The starting design is a 116-residue nanobody set against a largely helical surface of a MafI family immunity protein from Bacteroidota, with all three CDRs in contact.

Target sequence: MKLKSIFGNTLKNEIRDLSENILNDQWKSRIESTEIDSAGIMDCEEIISEFLEQNEFGCAFEHLTYVISETETNLTSEQANRIKQLNKKLNS

Starting nanobody: QLQLVESGGGLVQAGGSMRLSCAASGSILGKVIGWHRQAPGKQRELVAAILQQVIIYDDSVKGRFTISRDNTKNTVYLQMNSLKVEDTAVYYCARGRGFLMSESYWGQGTQVTVSS

Predicted complex (target, then binder):
Amino acid sequence: MKLKSIFGNTLKNEIRDLSENILNDQWKSRIESTEIDSAGIMDCEEIISEFLEQNEFGCAFEHLTYVISETETNLTSEQANRIKQLNKKLNS
Amino acid sequence: QLQLVESGGGLVQAGGSMRLSCAASGSILGKVIGWHRQAPGKQRELVAAILQQVIIYDDSVKGRFTISRDNTKNTVYLQMNSLKVEDTAVYYCARGRGFLMSESYWGQGTQVTVSS
Repeated sequence: MKLKSIFGNTLKNEIRDLSENILNDQWKSRIESTEIDSAGIMDCEEIISEFLEQNEFGCAFEHLTYVISETETNLTSEQANRIKQLNKKLNS
Repeated sequence: QLQLVESGGGLVQAGGSMRLSCAASGSILGKVIGWHRQAPGKQRELVAAILQQVIIYDDSVKGRFTISRDNTKNTVYLQMNSLKVEDTAVYYCARGRGFLMSESYWGQGTQVTVSS
């Protein structure tokens, strides 16, 4: 369906943009220096990208929130609001 | 390893209120903490989860239940208002890997029974 495809592209871009905003170069430098050994952290960008390319938006979003929690990444108020809005879109 | 202990359950009349507590053995800041419930004959389901200032609720409890936390006590609360018979379940607190939650904590839970 053309409508679902258009909505899916918008959602893909929203998740990608938010992921890049939170998991930025400063974040990557911090994580490399902390010696975190949890699975899916050091390659999180590849994992999220792969889910997005497969239109697995729920899985991509959940991996993002997993990374935030596992690495105890602080969210700005704007980032937290974007997480809340994405969760609403993905579970409505 | 973070330990979570639930308390506060019991018997309550429909329309009533109850507050559940989830006491953690260490800091809960930055972690996904969620409440789940399992009614007789049903699968365990997520009720509410909190990550920093991001809070989500299952649609069936939205507007009636409130999740909150007290970082100084390392405790997460579930305030349940306007309780219904269908809220009867064993309630579990768990640390999640994300909001879809793959729980590794398997406590005994706390029973909530709502009588009509």

Numbering runs sequentially along each chain, with no antibody scheme. In CDR1, K31 forms a salt bridge with target E72, and V32 makes a backbone hydrogen bond to target S69. CDR2 lies along the target's T73–L75 loop segment and the following helix, while CDR3 meets target E62, Y66, E70 and I83. Every structure and outcome here is computed, so take them as plausible guesses rather than measurements. Each design is made from the best so far, the parent.

## Design 1: I56→P + R95→Q

Binder I56 rests on target N87, and binder R95 pairs with target E70. Our model suggests that these swaps severely hinder recognition, and it cannot place the variant reliably. Proline may distort the CDR2 backbone and glutamine removes a charge, but we cannot apportion the blame.

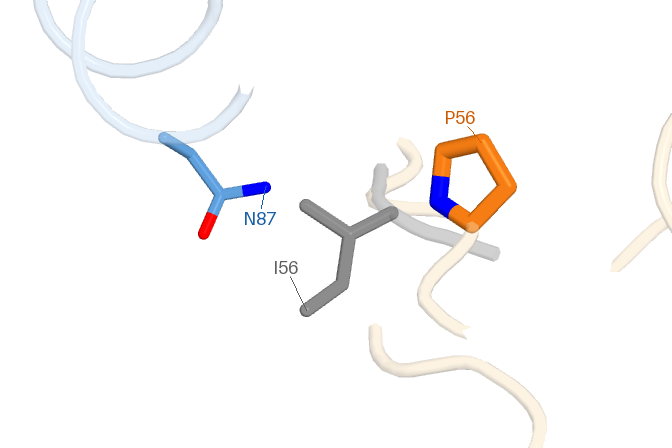
I56→P on the parent's pose near target N87, with the old side chain gray, the new one orange and the target blue. Throughout, dashed lines are the polar contacts of just the one model drawn; some don't hold up in repeat predictions, and the text doesn't count them.

## Design 2: G96→Y + G98→E

Both CDR3 glycines graze the target, G96 at S69 and G98 at E62, T65 and Y66. According to the prediction, the swaps make the binder worse at holding the target. No clear docking emerges. There may be little room for side chains here, and glutamate would bring negative charge near target E62.

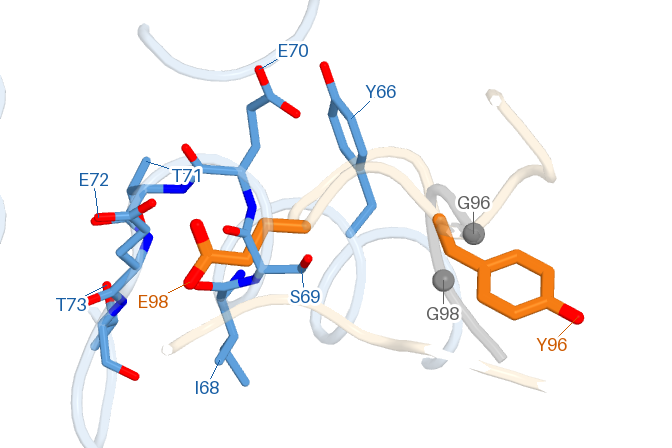
G96→Y + G98→E overlaid on the parent's pose, beside target Y66 and I68 through T73.

## Design 3: Q52→I + I56→Q + L100→N

Binder Q52 hydrogen-bonds to the target backbone at T73 and L75, while I56 and L100 lean on target N87 and E62. This variant is expected to bind worse, and its placement is uncertain. Isoleucine cannot replace glutamine's hydrogen bonds, though the other swaps may contribute.

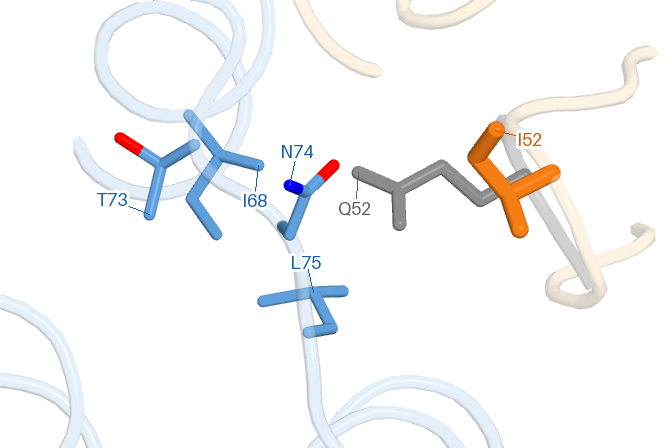
Q52→I on the parent's pose, among target I68, T73, N74 and L75.

## Design 4: Q52→L

Here the glutamine that reaches the backbone of target T73 and L75 changes alone. The swap hurts predicted binding and leaves no dependable pose. Leucine is similar in size but has no amide, which suggests that the hydrogen bonds matter more than filling the space.

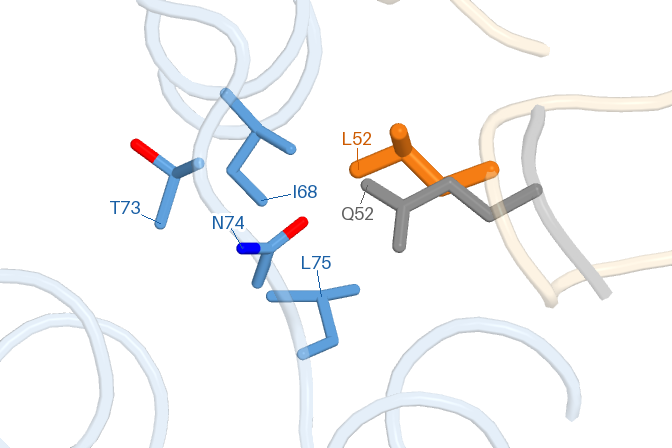
Q52→L beside target I68, T73, N74 and L75.

## Design 5: Q53→L

The neighboring CDR2 glutamine, Q53, lies against target A80. Our model suggests that leucine here hinders recognition. The variant has no settled position, and the original contact doesn't explain the loss, since leucine should be comfortable against alanine.

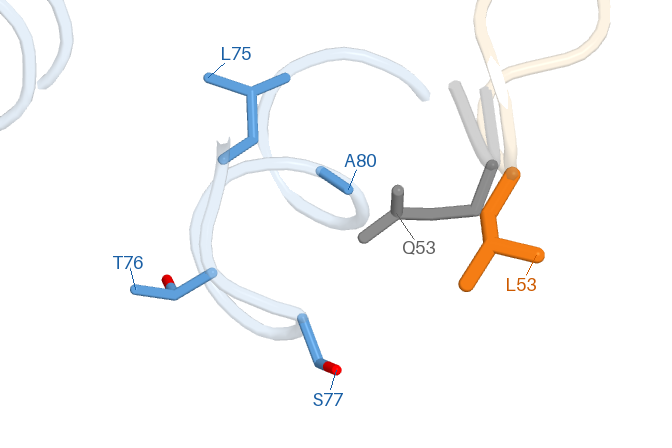
Q53→L on the parent's pose, with target L75, T76, S77 and A80.

## Design 6: Q52→F + F99→G

Binder Q52 holds the target's loop backbone, and F99 in CDR3 touches target I83. According to the prediction, this pair makes the binder far worse at holding the target. The complex is poorly defined, plausibly because a polar anchor and a hydrophobic contact go at once.

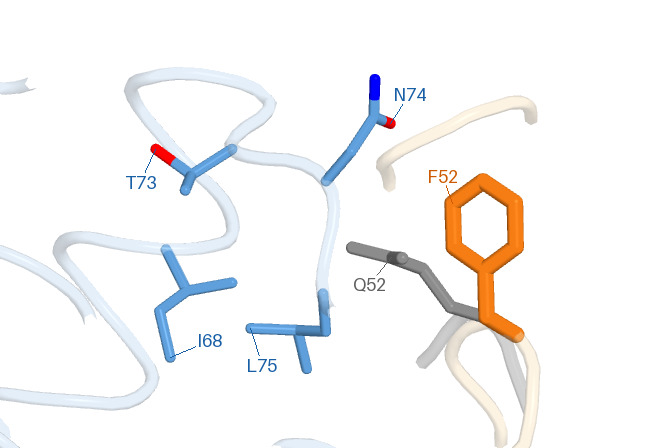
Q52→F superimposed on the parent's pose, near target I68 and T73 through L75.

## Design 7: F99→N

Now only binder F99 changes, giving up its ring against target I83. The variant comes out as a much weaker binder in the model, with no trustworthy docking. A small polar amide is probably a poor cover for this nonpolar patch.

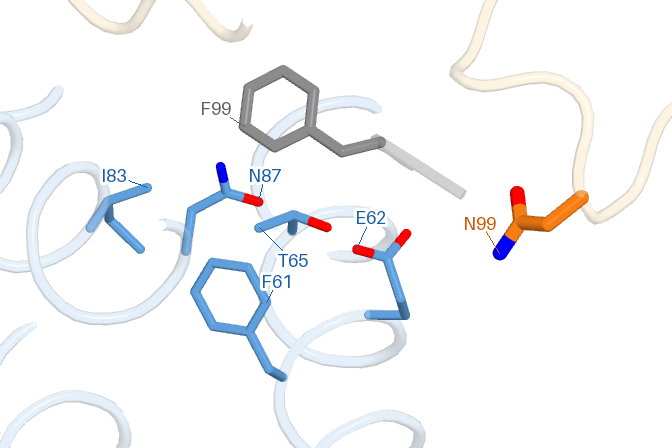
F99→N on the parent's pose, with target F61, E62, T65, I83 and N87.

## Design 8: L51→S + I56→S + R95→K

Binder L51 brushes target T65, I68 and S69, while I56 meets target N87 and R95 pairs with target E70. The change badly hurts predicted binding, and the arrangement becomes uncertain. Lysine keeps the charge, so I suspect the lost hydrophobic bulk in CDR2, though nothing isolates it.

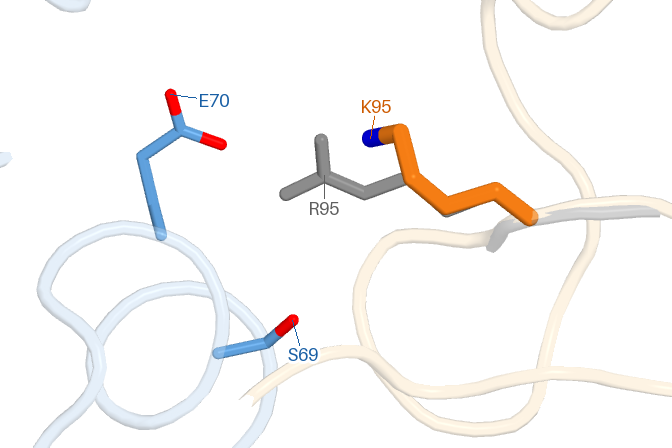
R95→K on the parent's pose, beside target S69 and E70.

## Design 9: L29→S + L100→G

L29 in CDR1 only skims target E72, and L100 in CDR3 sits against target E62. Our model suggests that the pair enhances recognition, and this becomes the parent. Both new residues touch those partners lightly, and binder F99 gains a backbone hydrogen bond to target T65. Glycine may let CDR3 settle closer, but the serine could share the credit.

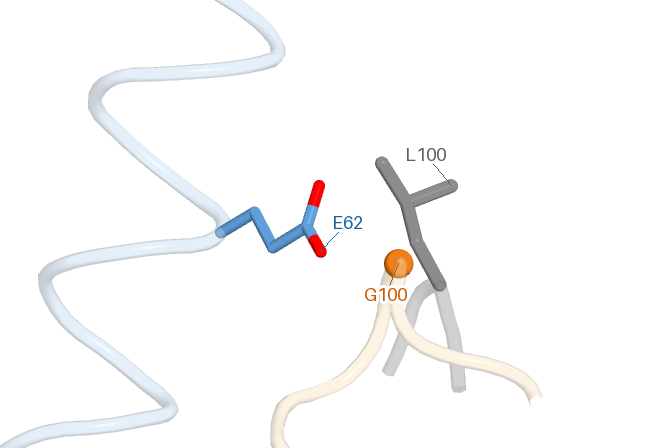
L100→G next to target E62.

## Design 10: Q52→V + V54→Y

In this parent, Q52 keeps its hydrogen bonds and lies along target N74 and L75, while V54 nestles among target A80, I83 and K84. The swaps are predicted to make the binder far worse at holding on. With no reliable pose, I can only infer that valine loses the bonds while tyrosine crowds the helix.

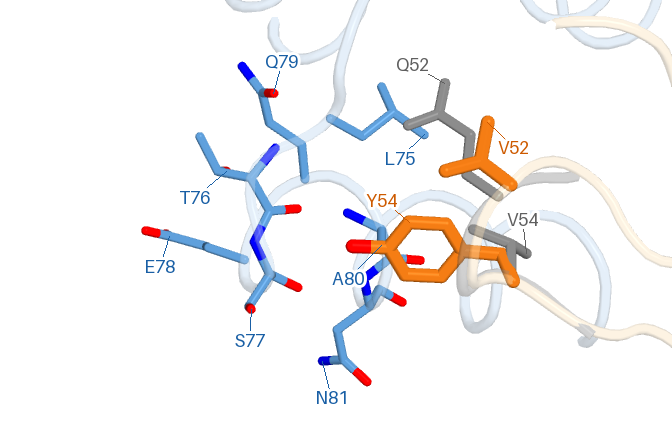
Q52→V + V54→Y on the parent's pose, along target L75 through N81.

## Design 11: Q53→M + V54→F + G100→Y

Binder Q53 now hydrogen-bonds to the backbone of target L75 and T76, besides touching A80. Binder V54 faces the target helix, and G100 grazes target E62. For this variant, computed binding is far worse and the docking unresolved. Losing the amide and adding two large rings could each be costly.

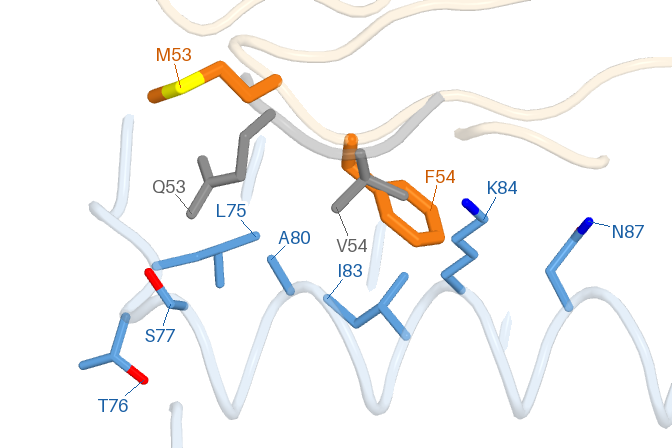
Q53→M + V54→F on the parent's pose, near target L75, T76, A80, I83 and K84.

## Design 12: V54→Y

This time binder V54, against target A80, I83 and K84, is the only residue swapped. The change sharply hurts modelled binding, leaving no convincing pose. Tyrosine is thus damaging even without the second swap of design 10, probably because the site has room only for a compact side chain.

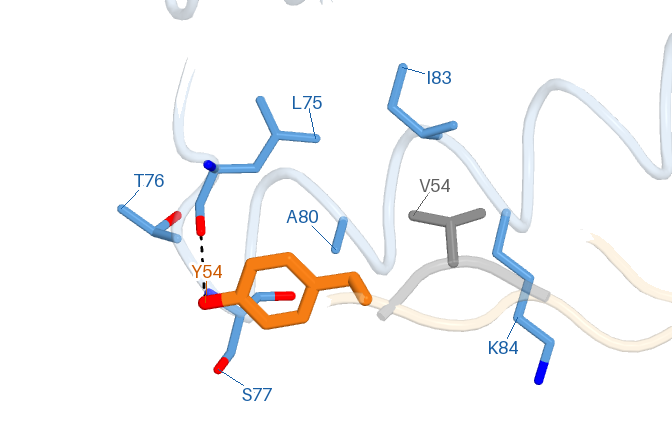
V54→Y with target L75 through S77, A80, I83 and K84.

## Design 13: V54→L + R97→M + F99→E

Binder V54 occupies that same site, and R97 lies on target Y66. Binder F99 now rests on target F61 and T65, with its backbone bond to the latter. Our model suggests that the swaps greatly hinder recognition, and it finds no firm placement. Glutamate on a nonpolar patch near target E62 looks unfavorable, although all three may contribute.

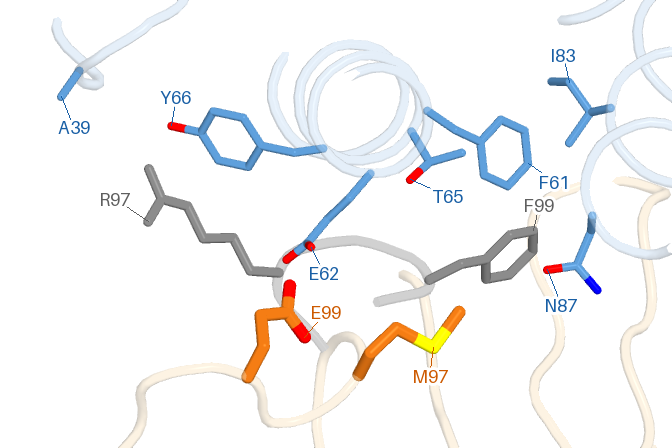
R97→M + F99→E on the parent's pose, with target F61, E62, T65 and Y66 among the residues shown.

## Design 14: K31→A + I56→L + R97→T

Binder K31 pairs with target E72, I56 touches target N87, and R97 covers target Y66. According to the prediction, the binder becomes far worse at holding the target. Its new contacts cannot be read with confidence. Two positive charges leave an acidic surface, and threonine may be too short to cover the tyrosine.

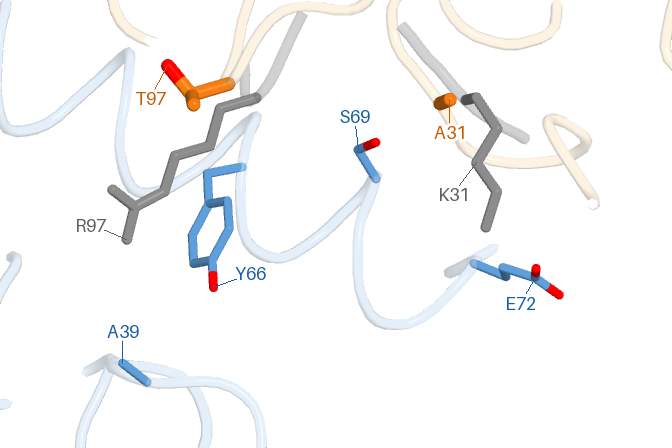
K31→A + R97→T with target A39, Y66, S69 and E72.

## Design 15: I55→V + F99→I + S102→V

Binder I55 just reaches target K84, F99 sits on target F61 and T65, and S102 has no lasting contact. This variant is expected to bind better, and all three swaps carry forward. Binder I99 keeps the packing and backbone bond, V55 still skims target K84, and V102 remains without a steady partner. Position 99 evidently needs no aromatic ring, but the unchanged contacts don't explain the gain.

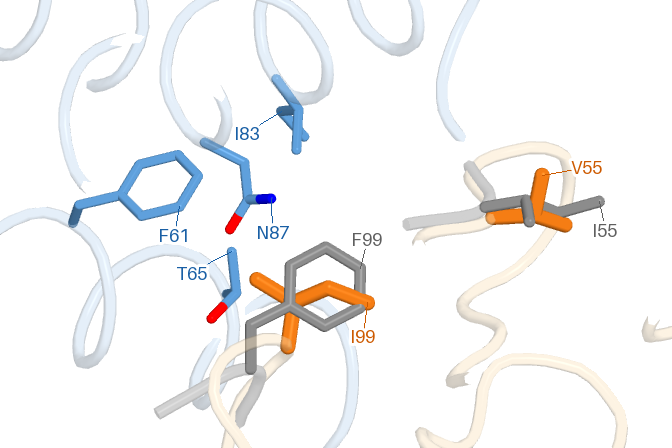
I55→V + F99→I with target F61, T65, I83 and N87.

## Design 16: S29→N + Q52→S + R97→H

Binder S29 grazes target E72, Q52 bonds to the backbone of target T73 and L75, and R97 leans on target Y66. The change hurts predicted binding severely, and no definite complex results. Serine is probably too short to span glutamine's distance, and histidine lacks arginine's reach and usually its charge.

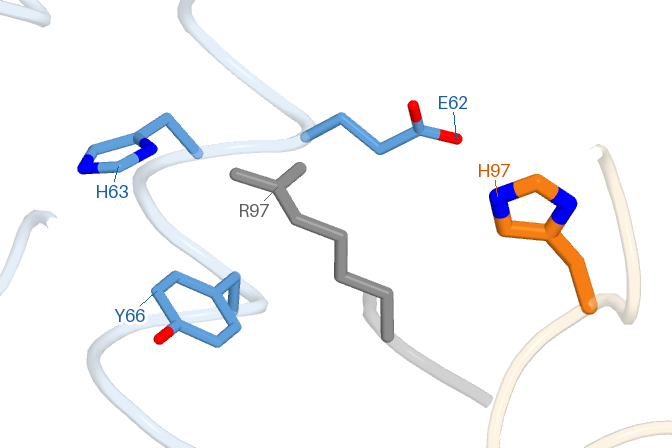
R97→H on the parent's pose, near target E62, H63 and Y66.

## Design 17: L51→Y

In the current parent, L51 of CDR2 presses against target I68 and S69. Our model suggests that tyrosine here strongly hinders recognition. The binder's position becomes doubtful, presumably because the longer, rigid side chain cannot fit where leucine did.

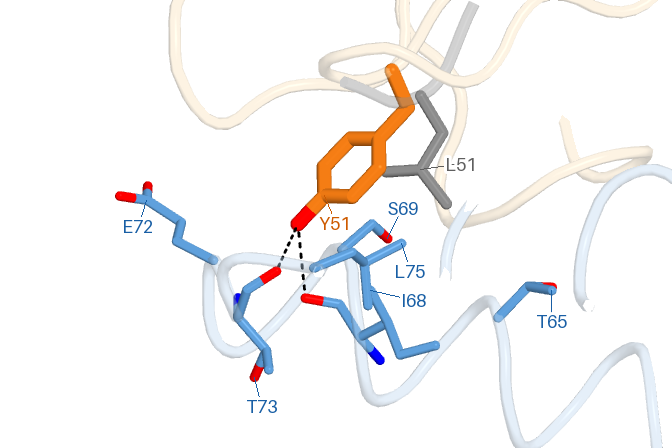
L51→Y among target T65, I68, S69, E72, T73 and L75.

## Design 18: S29→R + R97→W + G98→T

Binder S29 skims target E72, R97 rests on target Y66, and G98 passes close to target E62, T65 and Y66. The prediction has this binder far worse at holding the target, with no credible pose. Tryptophan and a branched threonine may keep CDR3 from lying close to the helix, though neither is tested alone.

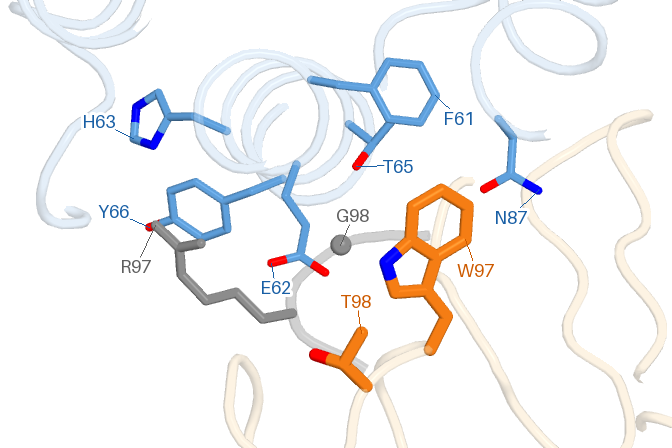
R97→W + G98→T on the parent's pose, with target F61 through H63, T65, Y66 and N87.

## Design 19: I33→M

I33 in CDR1 makes no sustained contact with the target. This variant is predicted to bind far better, and the swap is kept. Methionine has no steady target partner either, yet the interface shifts. Binder G100 and M101 gain backbone hydrogen bonds to target E62, while K31 and R95 lose their salt bridges to target E72 and E70. The flexible, unbranched side chain may repack the nanobody beneath its loops and let CDR3 seat differently.

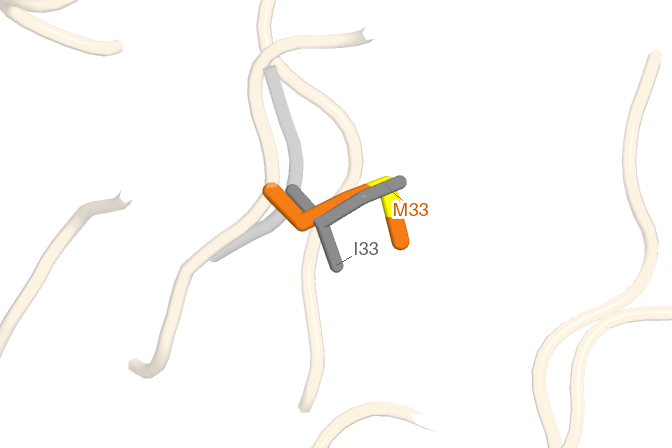
I33→M, with no target residue near enough to be drawn.

## What the target wants

The best design overall is design 19, predicted to bind far better than the start. It carries L29→S + I33→M + I55→V + F99→I + L100→G + S102→V, and its interface is modelled with confidence.

Final nanobody: QLQLVESGGGLVQAGGSMRLSCAASGSISGKVMGWHRQAPGKQRELVAAILQQVVIYDDSVKGRFTISRDNTKNTVYLQMNSLKVEDTAVYYCARGRGIGMVESYWGQGTQVTVSS

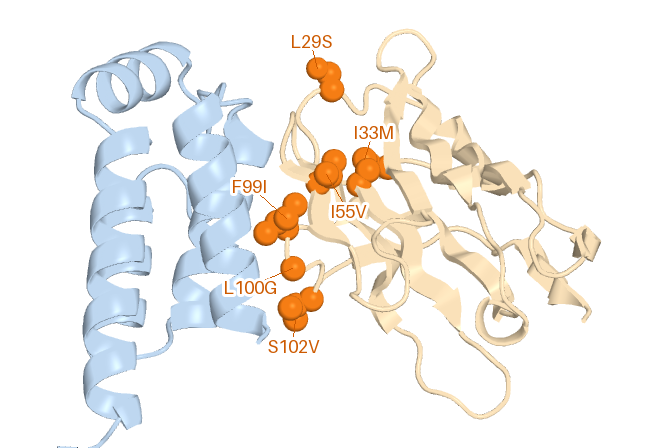
The final complex, with the target pale blue, the binder pale orange and side chains that differ from the start as orange spheres.

In CDR2, the predictions favor glutamines at 52 and 53, hydrogen-bonding to the target's loop backbone around L75. Modest aliphatic side chains flank them: L51 on target I68 and S69, V54 among target A80, I83 and K84, and I56 on target N87. Single swaps argue against leucine at 52 or 53 and tyrosine at 51 or 54.

In CDR3, they favor a hydrophobic residue such as isoleucine at 99, over target F61 and T65, and disfavor a polar one. Arginine at 97 against target Y66 and glycines at 96, 98 and 100 look worth keeping, although these positions, like 56, only ever change alongside others.

Much of the remaining modelled grip comes from backbone hydrogen bonds, from binder G30 and V32 to target S69 and from binder G100, M101 and V102 to target E62. The predictions prefer this arrangement, with methionine at 33 behind the interface, even at the cost of both original salt bridges. Avoid bulk that could hold those backbones away from the target.